User: The target is a FaeA-like family protein from Salmonella enterica.

Target sequence: MTSEQADIRRPEAGNIVAFMRTRVAAEGPVVFRSREIADATGLTIYQVHFWLMSLRTAGVVEKVNAGRGRPGVWVLK

Starting nanobody sequence: EVQLLESGGGEVQPGGSLRLSCAASGSSAGTILMSWYRQAPGKQREWVSTIFSSGRILYAESVKGRFTISRDNAKNTLYLQMSSLRAEDTAVYYCARVILLDPNDDDVRAYWGQGTLVTVKP

A model of the two together, with the target as the first chain:
Amino acid sequence: MTSEQADIRRPEAGNIVAFMRTRVAAEGPVVFRSREIADATGLTIYQVHFWLMSLRTAGVVEKVNAGRGRPGVWVLK
Amino acid sequence: EVQLLESGGGEVQPGGSLRLSCAASGSSAGTILMSWYRQAPGKQREWVSTIFSSGRILYAESVKGRFTISRDNAKNTLYLQMSSLRAEDTAVYYCARVILLDPNDDDVRAYWGQGTLVTVKP
């Protein structure tokens, strides 16, 4: 983890992972759109994008759609 | 648009086995994952198992070691081999697919079959 990479131990990343894990435990593996994560966590769409990119780098989530700058479709690893 | 049709349900004795099938028709390009769910009378729908396009497989704890999910991509068919069946496995079983329709966008859709009934006799 570089000094410029988000520290995924921060509460924001933790809240995203907790939401995703709770949802998967209740409903099985599902895909998540960034907006639905924002709504559930109270984070802005930009915060959600930032933290999901850091979680992806850490191997916690995967982005399943292509395209830079597009709304992400994510799965929990 | 993809259509899913489950088959293979029926009545079985406790300890018995059944194999469920879910045939997909139409385009299934962009499939991200395929799942089995079940719904017993008066209960909420419950996740059973998922196979991802990568081949990664997950099971609900209640079915681990008894159920096996698999697929045949040439036949566009998802399977659930059920063994050591118990009364609590009685439910309508549904298959589902999640498909990313455009890999450069967020157009992801979930498709469901109509279900096949599995009854484990008391």

Expert: All the effects described here are computed at the binding interface of predicted structures, so neither the structures nor the outcomes are measured.

User: Numbering each chain sequentially, what happens with T50E and P103Y in the binder?

Expert: T50, in CDR2, rests against target P29, and P103, in CDR3, forms a backbone-to-backbone hydrogen bond with target A66. Predicted affinity decreases sharply, and no reliable bound arrangement emerges. A charge beside the nonpolar P29 ring could be costly, as could losing proline's restraint on CDR3, but the two effects cannot be separated. The starting design remains the baseline.

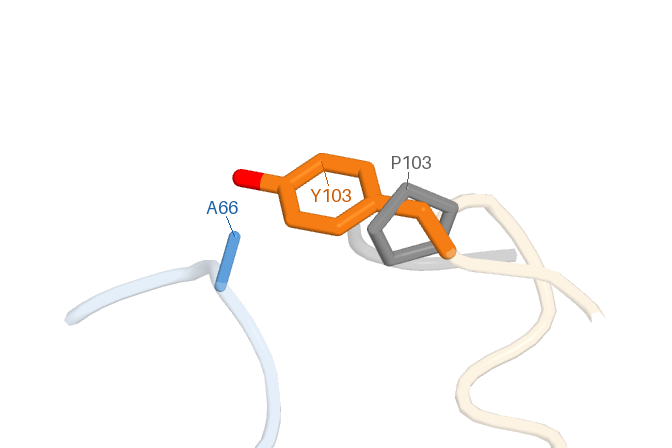
P103Y is shown near target A66, with the old side chain gray, the new one orange and the target blue. Here and below, any dashes link polar atoms that lie close in one sampled model; some don't hold up in repeat predictions, and the text doesn't count them.

User: What about I32R alone?

Expert: I32, in CDR1, sits against target V31 and V64. Computed binding goes down steeply, and the nanobody cannot be placed with confidence. The likely reason is that two valines offer a hydrophobic surface with nothing to compensate for burying arginine's charge.

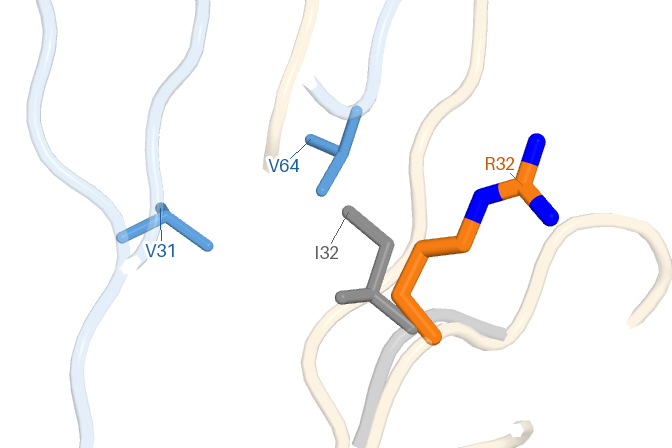
I32R is overlaid on the baseline pose, beside target V31 and V64.

User: And I32F together with T50N and V108Y?

Expert: Binder I32 touches target V31 and V64, while T50 touches target P29. V108, in CDR3, contacts target V31 and hydrogen-bonds through its backbone to target R33. The combination brings a large decrease in predicted affinity. Its contacts are too uncertain to describe. Two aromatic rings may crowd the space around target V31, though the more polar asparagine could also contribute.

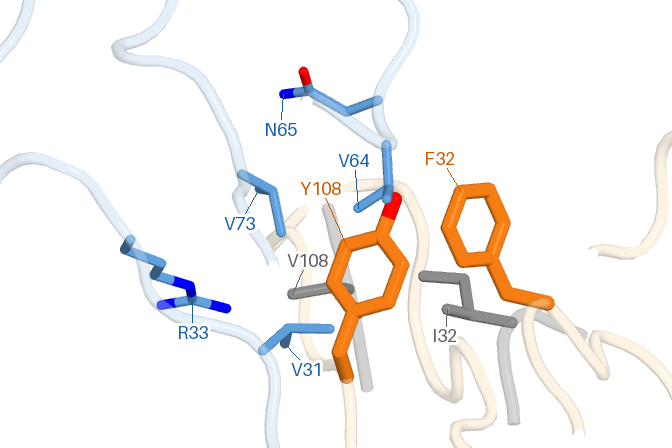
V108Y and I32F appear with target V31, R33, V64, N65 and V73.

User: How do L100V and D106N fare?

Expert: Both lie in CDR3. L100 leans on target N65, and D106 touches target P71 while making a salt bridge and a backbone hydrogen bond with target R33. Computed binding goes far down, with no dependable pose. Valine shortens the reach and asparagine removes the charge, and either might be responsible.

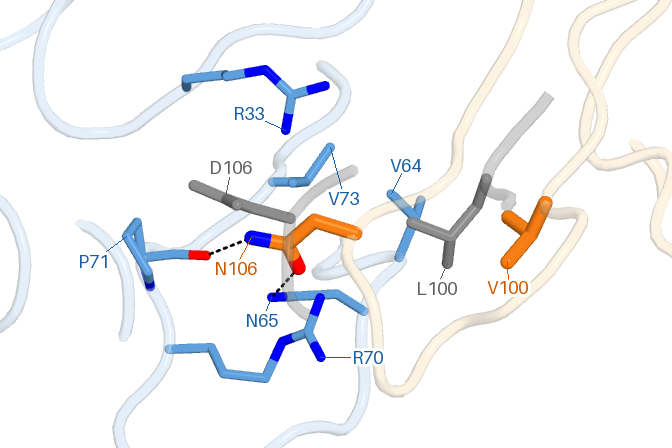
D106N and L100V are drawn among target residues including R33, N65 and P71.

User: What does D105S do?

Expert: The backbone of D105, in CDR3, hydrogen-bonds to target N65. With serine, predicted affinity increases, and this variant becomes the baseline. S105 keeps that bond, and neighboring binder D106 now also lies against target R33. The acidic side chain seems unnecessary here, and a smaller, neutral one may let the loop settle more closely.

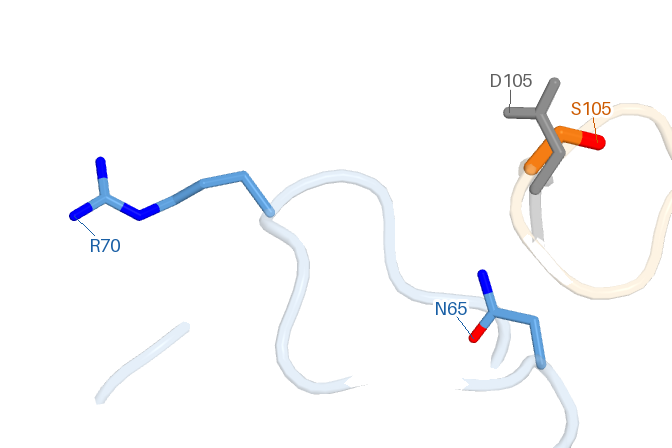
D105S is shown with target N65 and R70.

User: With S105 in place, what about L33I, R56S and L100Y?

Expert: L33, in CDR1, only grazes target P29 and V31. R56, in CDR2, lies along target K77, and binder L100 meets target N65. Predicted affinity decreases greatly, leaving the bound geometry unresolved. Altered branching, a shorter side chain and an added ring arrive together, so none can be singled out.

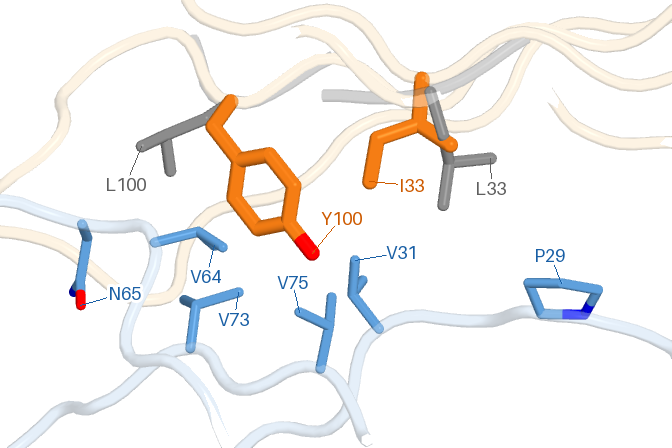
L100Y and L33I are superimposed on the baseline pose, near target residues including P29, V31 and N65.

User: What if only R56 changes, as R56T?

Expert: This replaces the binder side chain that touches target K77. Computed binding again goes down heavily, and no convincing complex forms. Arginine and lysine are both positive, so their contact is no salt bridge. Arginine's length probably matters, letting it reach a part of the target that threonine cannot.

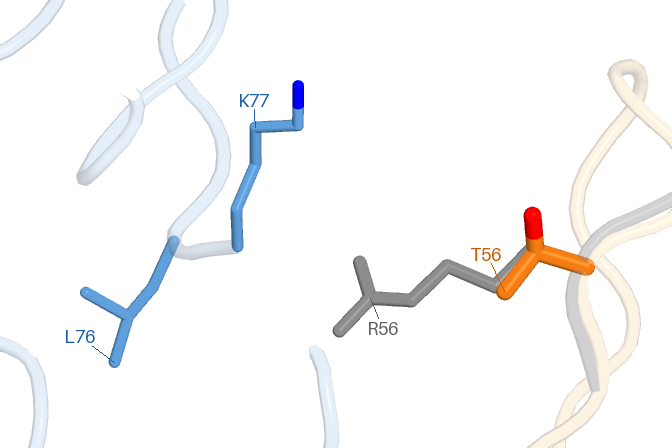
R56T is laid over the baseline pose, next to target L76 and K77.

User: How does D106G compare with the baseline?

Expert: Binder D106 contacts target R33 and P71, with both a salt bridge and a backbone hydrogen bond to R33. Glycine causes a large decrease in predicted affinity, and the binder's placement becomes uncertain. Removing the side chain sacrifices charge and packing, and it probably loosens the loop as well.

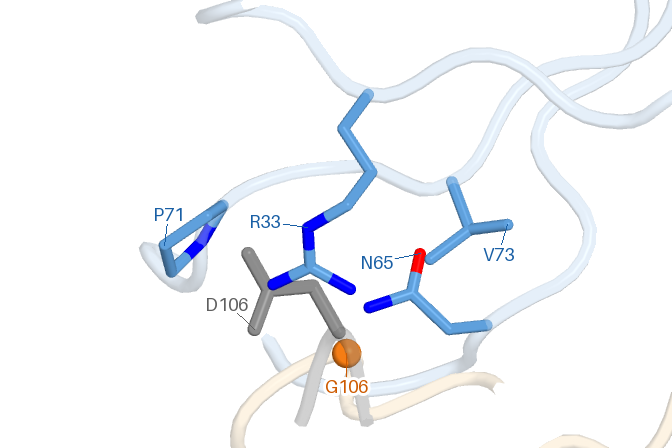
D106G appears with target R33, N65, P71 and V73.

User: And D106G paired with V108T?

Expert: Alongside those D106 contacts, binder V108 touches target V31 and V73, and its backbone bonds to target R33. Computed binding goes down a long way here too. G106 retains only the backbone bond to R33, whereas T108 still touches both valines but loses its own bond to R33. Binder P103 and S105 also lose their hydrogen bonds to target A66 and N65, which suggests a disturbance spreading along CDR3. Since D106G is so damaging alone, the cost of V108T is unclear.

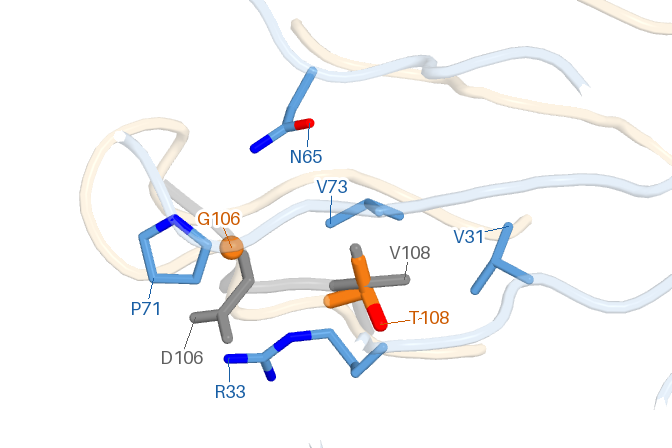
D106G and V108T are shown with target V31, R33, N65, P71 and V73.

User: What comes of F52Y?

Expert: F52, in CDR2, rests on target P29. Adding the hydroxyl decreases predicted affinity substantially. Y52 keeps that contact and also reaches target V75, but binder V108 loses its backbone bond to target R33. Accommodating the hydroxyl may shift the binder, so that a local gain comes at a greater cost elsewhere.

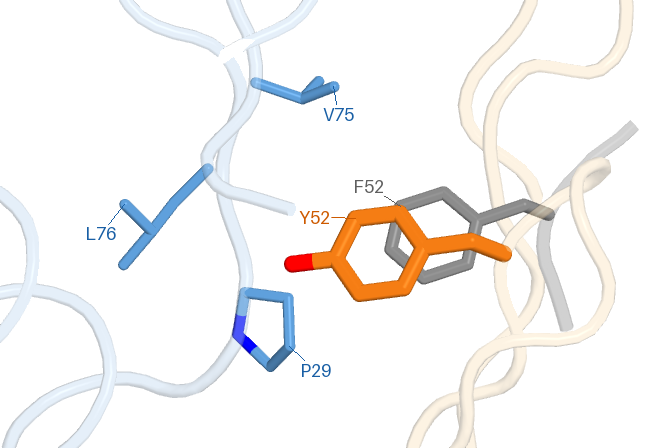
F52Y is drawn beside target P29, V75 and L76.

User: Returning to binder position 106, what about D106T?

Expert: The aspartate pairs with target R33 and touches target P71. Computed binding goes down, though less severely than with glycine. T106 preserves the backbone bond to R33 and the P71 contact, and it adds target V73, but the salt bridge and packing with R33 disappear. Threonine plausibly supplies some of the support that glycine lacks, without replacing the charge.

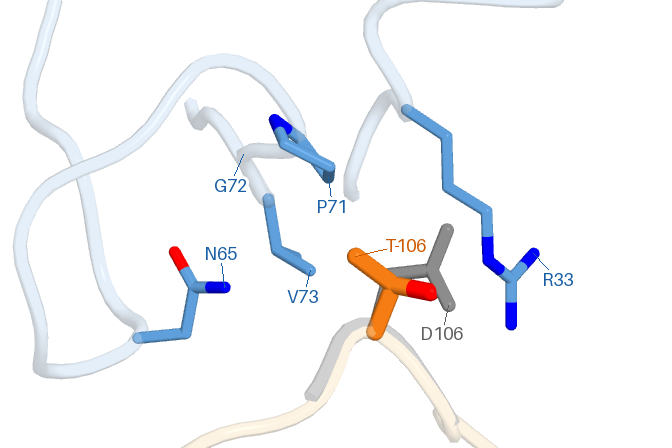
D106T is shown among target R33, N65, P71, G72 and V73.

User: What is the effect of S28T?

Expert: Binder S28, in CDR1, has no consistent contact with the target. Predicted affinity is essentially unchanged. Threonine makes no lasting contact either, which probably explains why this conservative substitution matters so little. It is not carried forward.

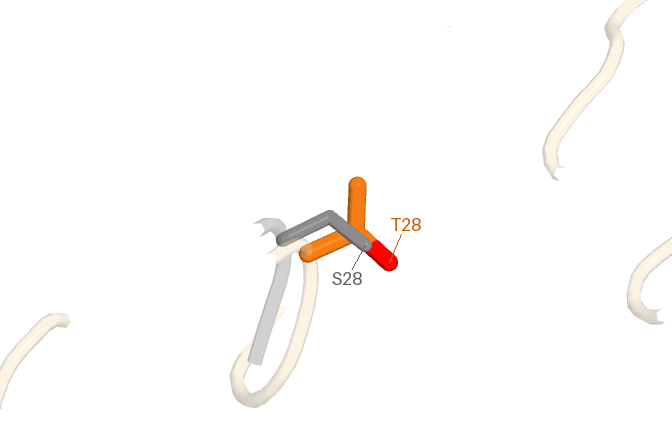
S28T is shown with no target residue near enough to draw.

User: How about T31V with V98F?

Expert: Binder T31, in CDR1, makes no stable target contact, while V98, in CDR3, touches target V31. Computed binding goes up, and both substitutions join D105S in the baseline. F98 spans target V30 and V31, and binder L33 now sits firmly against target V31. The binder's new V31 still has no steady partner. Broader hydrophobic coverage by the ring is a plausible explanation, although T31V could contribute indirectly.

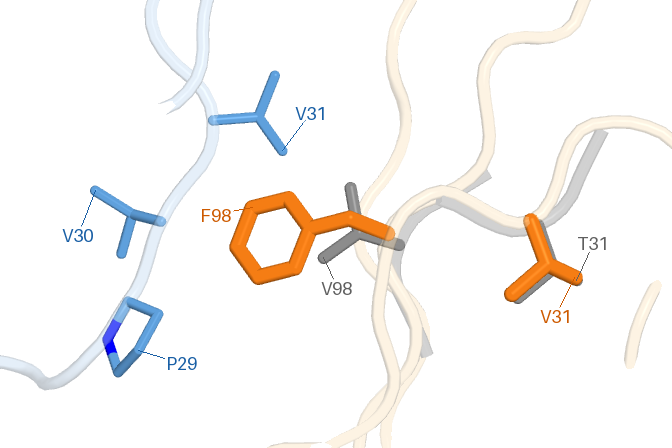
V98F and T31V appear with target P29, V30 and V31.

User: From that baseline, what do L33I and R56T do?

Expert: Binder L33 contacts target P29 and V31. Binder R56 touches target K77 and here also hydrogen-bonds to the backbone of target L76. There is a steep decrease in predicted affinity, without a trustworthy pose. That agrees with R56T alone and may again reflect lost reach, leaving the effect of L33I unknown.

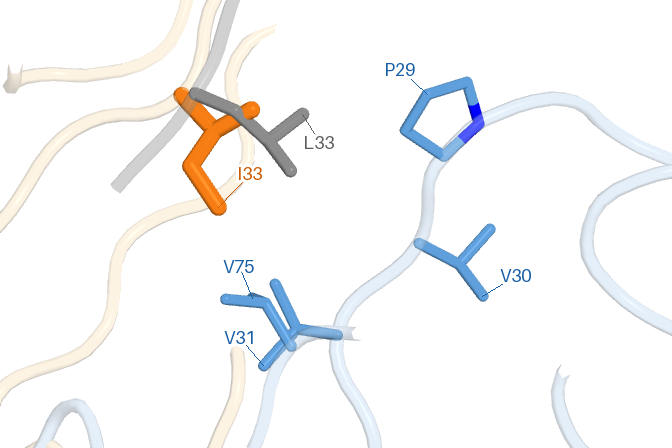
L33I is overlaid on the baseline pose, with target P29, V30, V31 and V75.

User: What happens with F98Y, I99V and A110R?

Expert: Of these CDR3 residues, only F98 consistently touches the target, at V30 and V31. Predicted affinity increases, so all three substitutions enter the baseline. Y98 keeps both valine contacts, V99 has no regular partner, and R110 just brushes target E27 and V30. Binder Y37 loses its packing against E27. Attraction between R110 and that glutamate might help, but the contacts do not clearly explain the gain or assign it to one substitution.

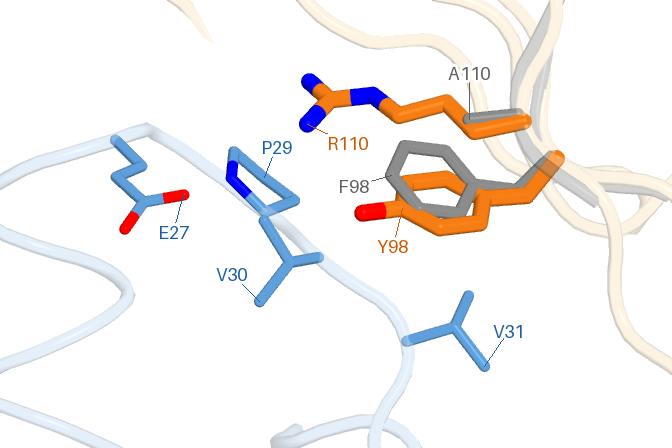
F98Y and A110R are drawn with target E27, P29, V30 and V31.

User: And T50I with V108Q?

Expert: Binder T50 meets target P29, while binder V108 lies against target V31 and V73 and bonds through its backbone to target R33. Computed binding goes down sharply, and no well-defined complex results, so the baseline stands. Isoleucine may be too bulky beside the proline, or glutamine too long and polar for the valines.

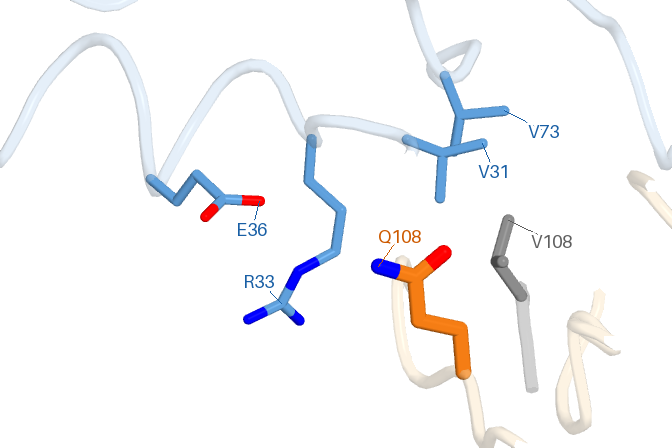
V108Q is shown with target V31, R33, E36 and V73.

User: Which design ranks highest overall?

Expert: It is the one carrying T31V, V98Y, I99V, D105S and A110R. Its predicted affinity is far above that of the starting design, and its interface is modelled with confidence.

Its sequence is: EVQLLESGGGEVQPGGSLRLSCAASGSSAGVILMSWYRQAPGKQREWVSTIFSSGRILYAESVKGRFTISRDNAKNTLYLQMSSLRAEDTAVYYCARYVLLDPNSDDVRRYWGQGTLVTVKP

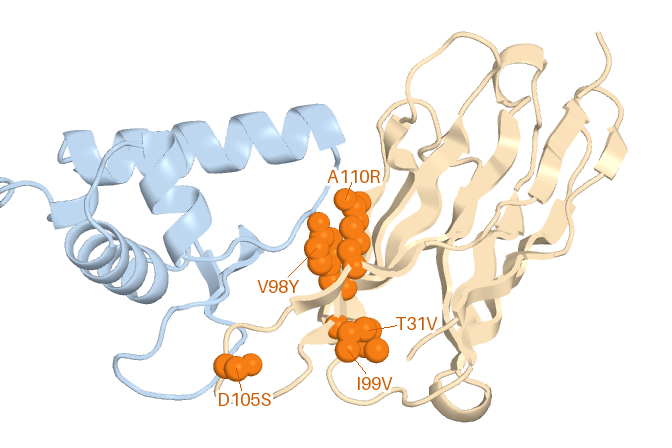
The whole final complex shows the target in pale blue and the binder in pale orange, with side chains that differ from the start as orange spheres.

User: What does this target want from a binder?

Expert: The predictions favor a close, largely nonpolar fit over target P29, V30, V31, V64 and V73. Binder L33, W47, T50 and F52 surround the proline, while I32, Y98 and V108 cover the valines. An aromatic ring at binder position 98 features in two improved variants, each time alongside other substitutions.

Hydrogen bonds involving the backbone frame this patch. Binder Y37 and R56 reach target E27 and L76. In CDR3, P103, N104 and S105 bond to target A66, R70 and N65 respectively, while D106 and V108 both engage target R33. The preferred binder side chains are a long arginine at 56, a small serine at 105 and aspartate at 106. The D106 salt bridge is not evident in the final model, so that residue's shape may matter as well as its charge.

Single substitutions argue against arginine at binder position 32, tyrosine at 52, threonine at 56, and glycine or threonine at 106. Changes at 33, 50, 100, 103 and 108 occur only in combinations with much lower predicted affinity, so keeping those residues is the cautious choice, although their individual tolerances remain unknown.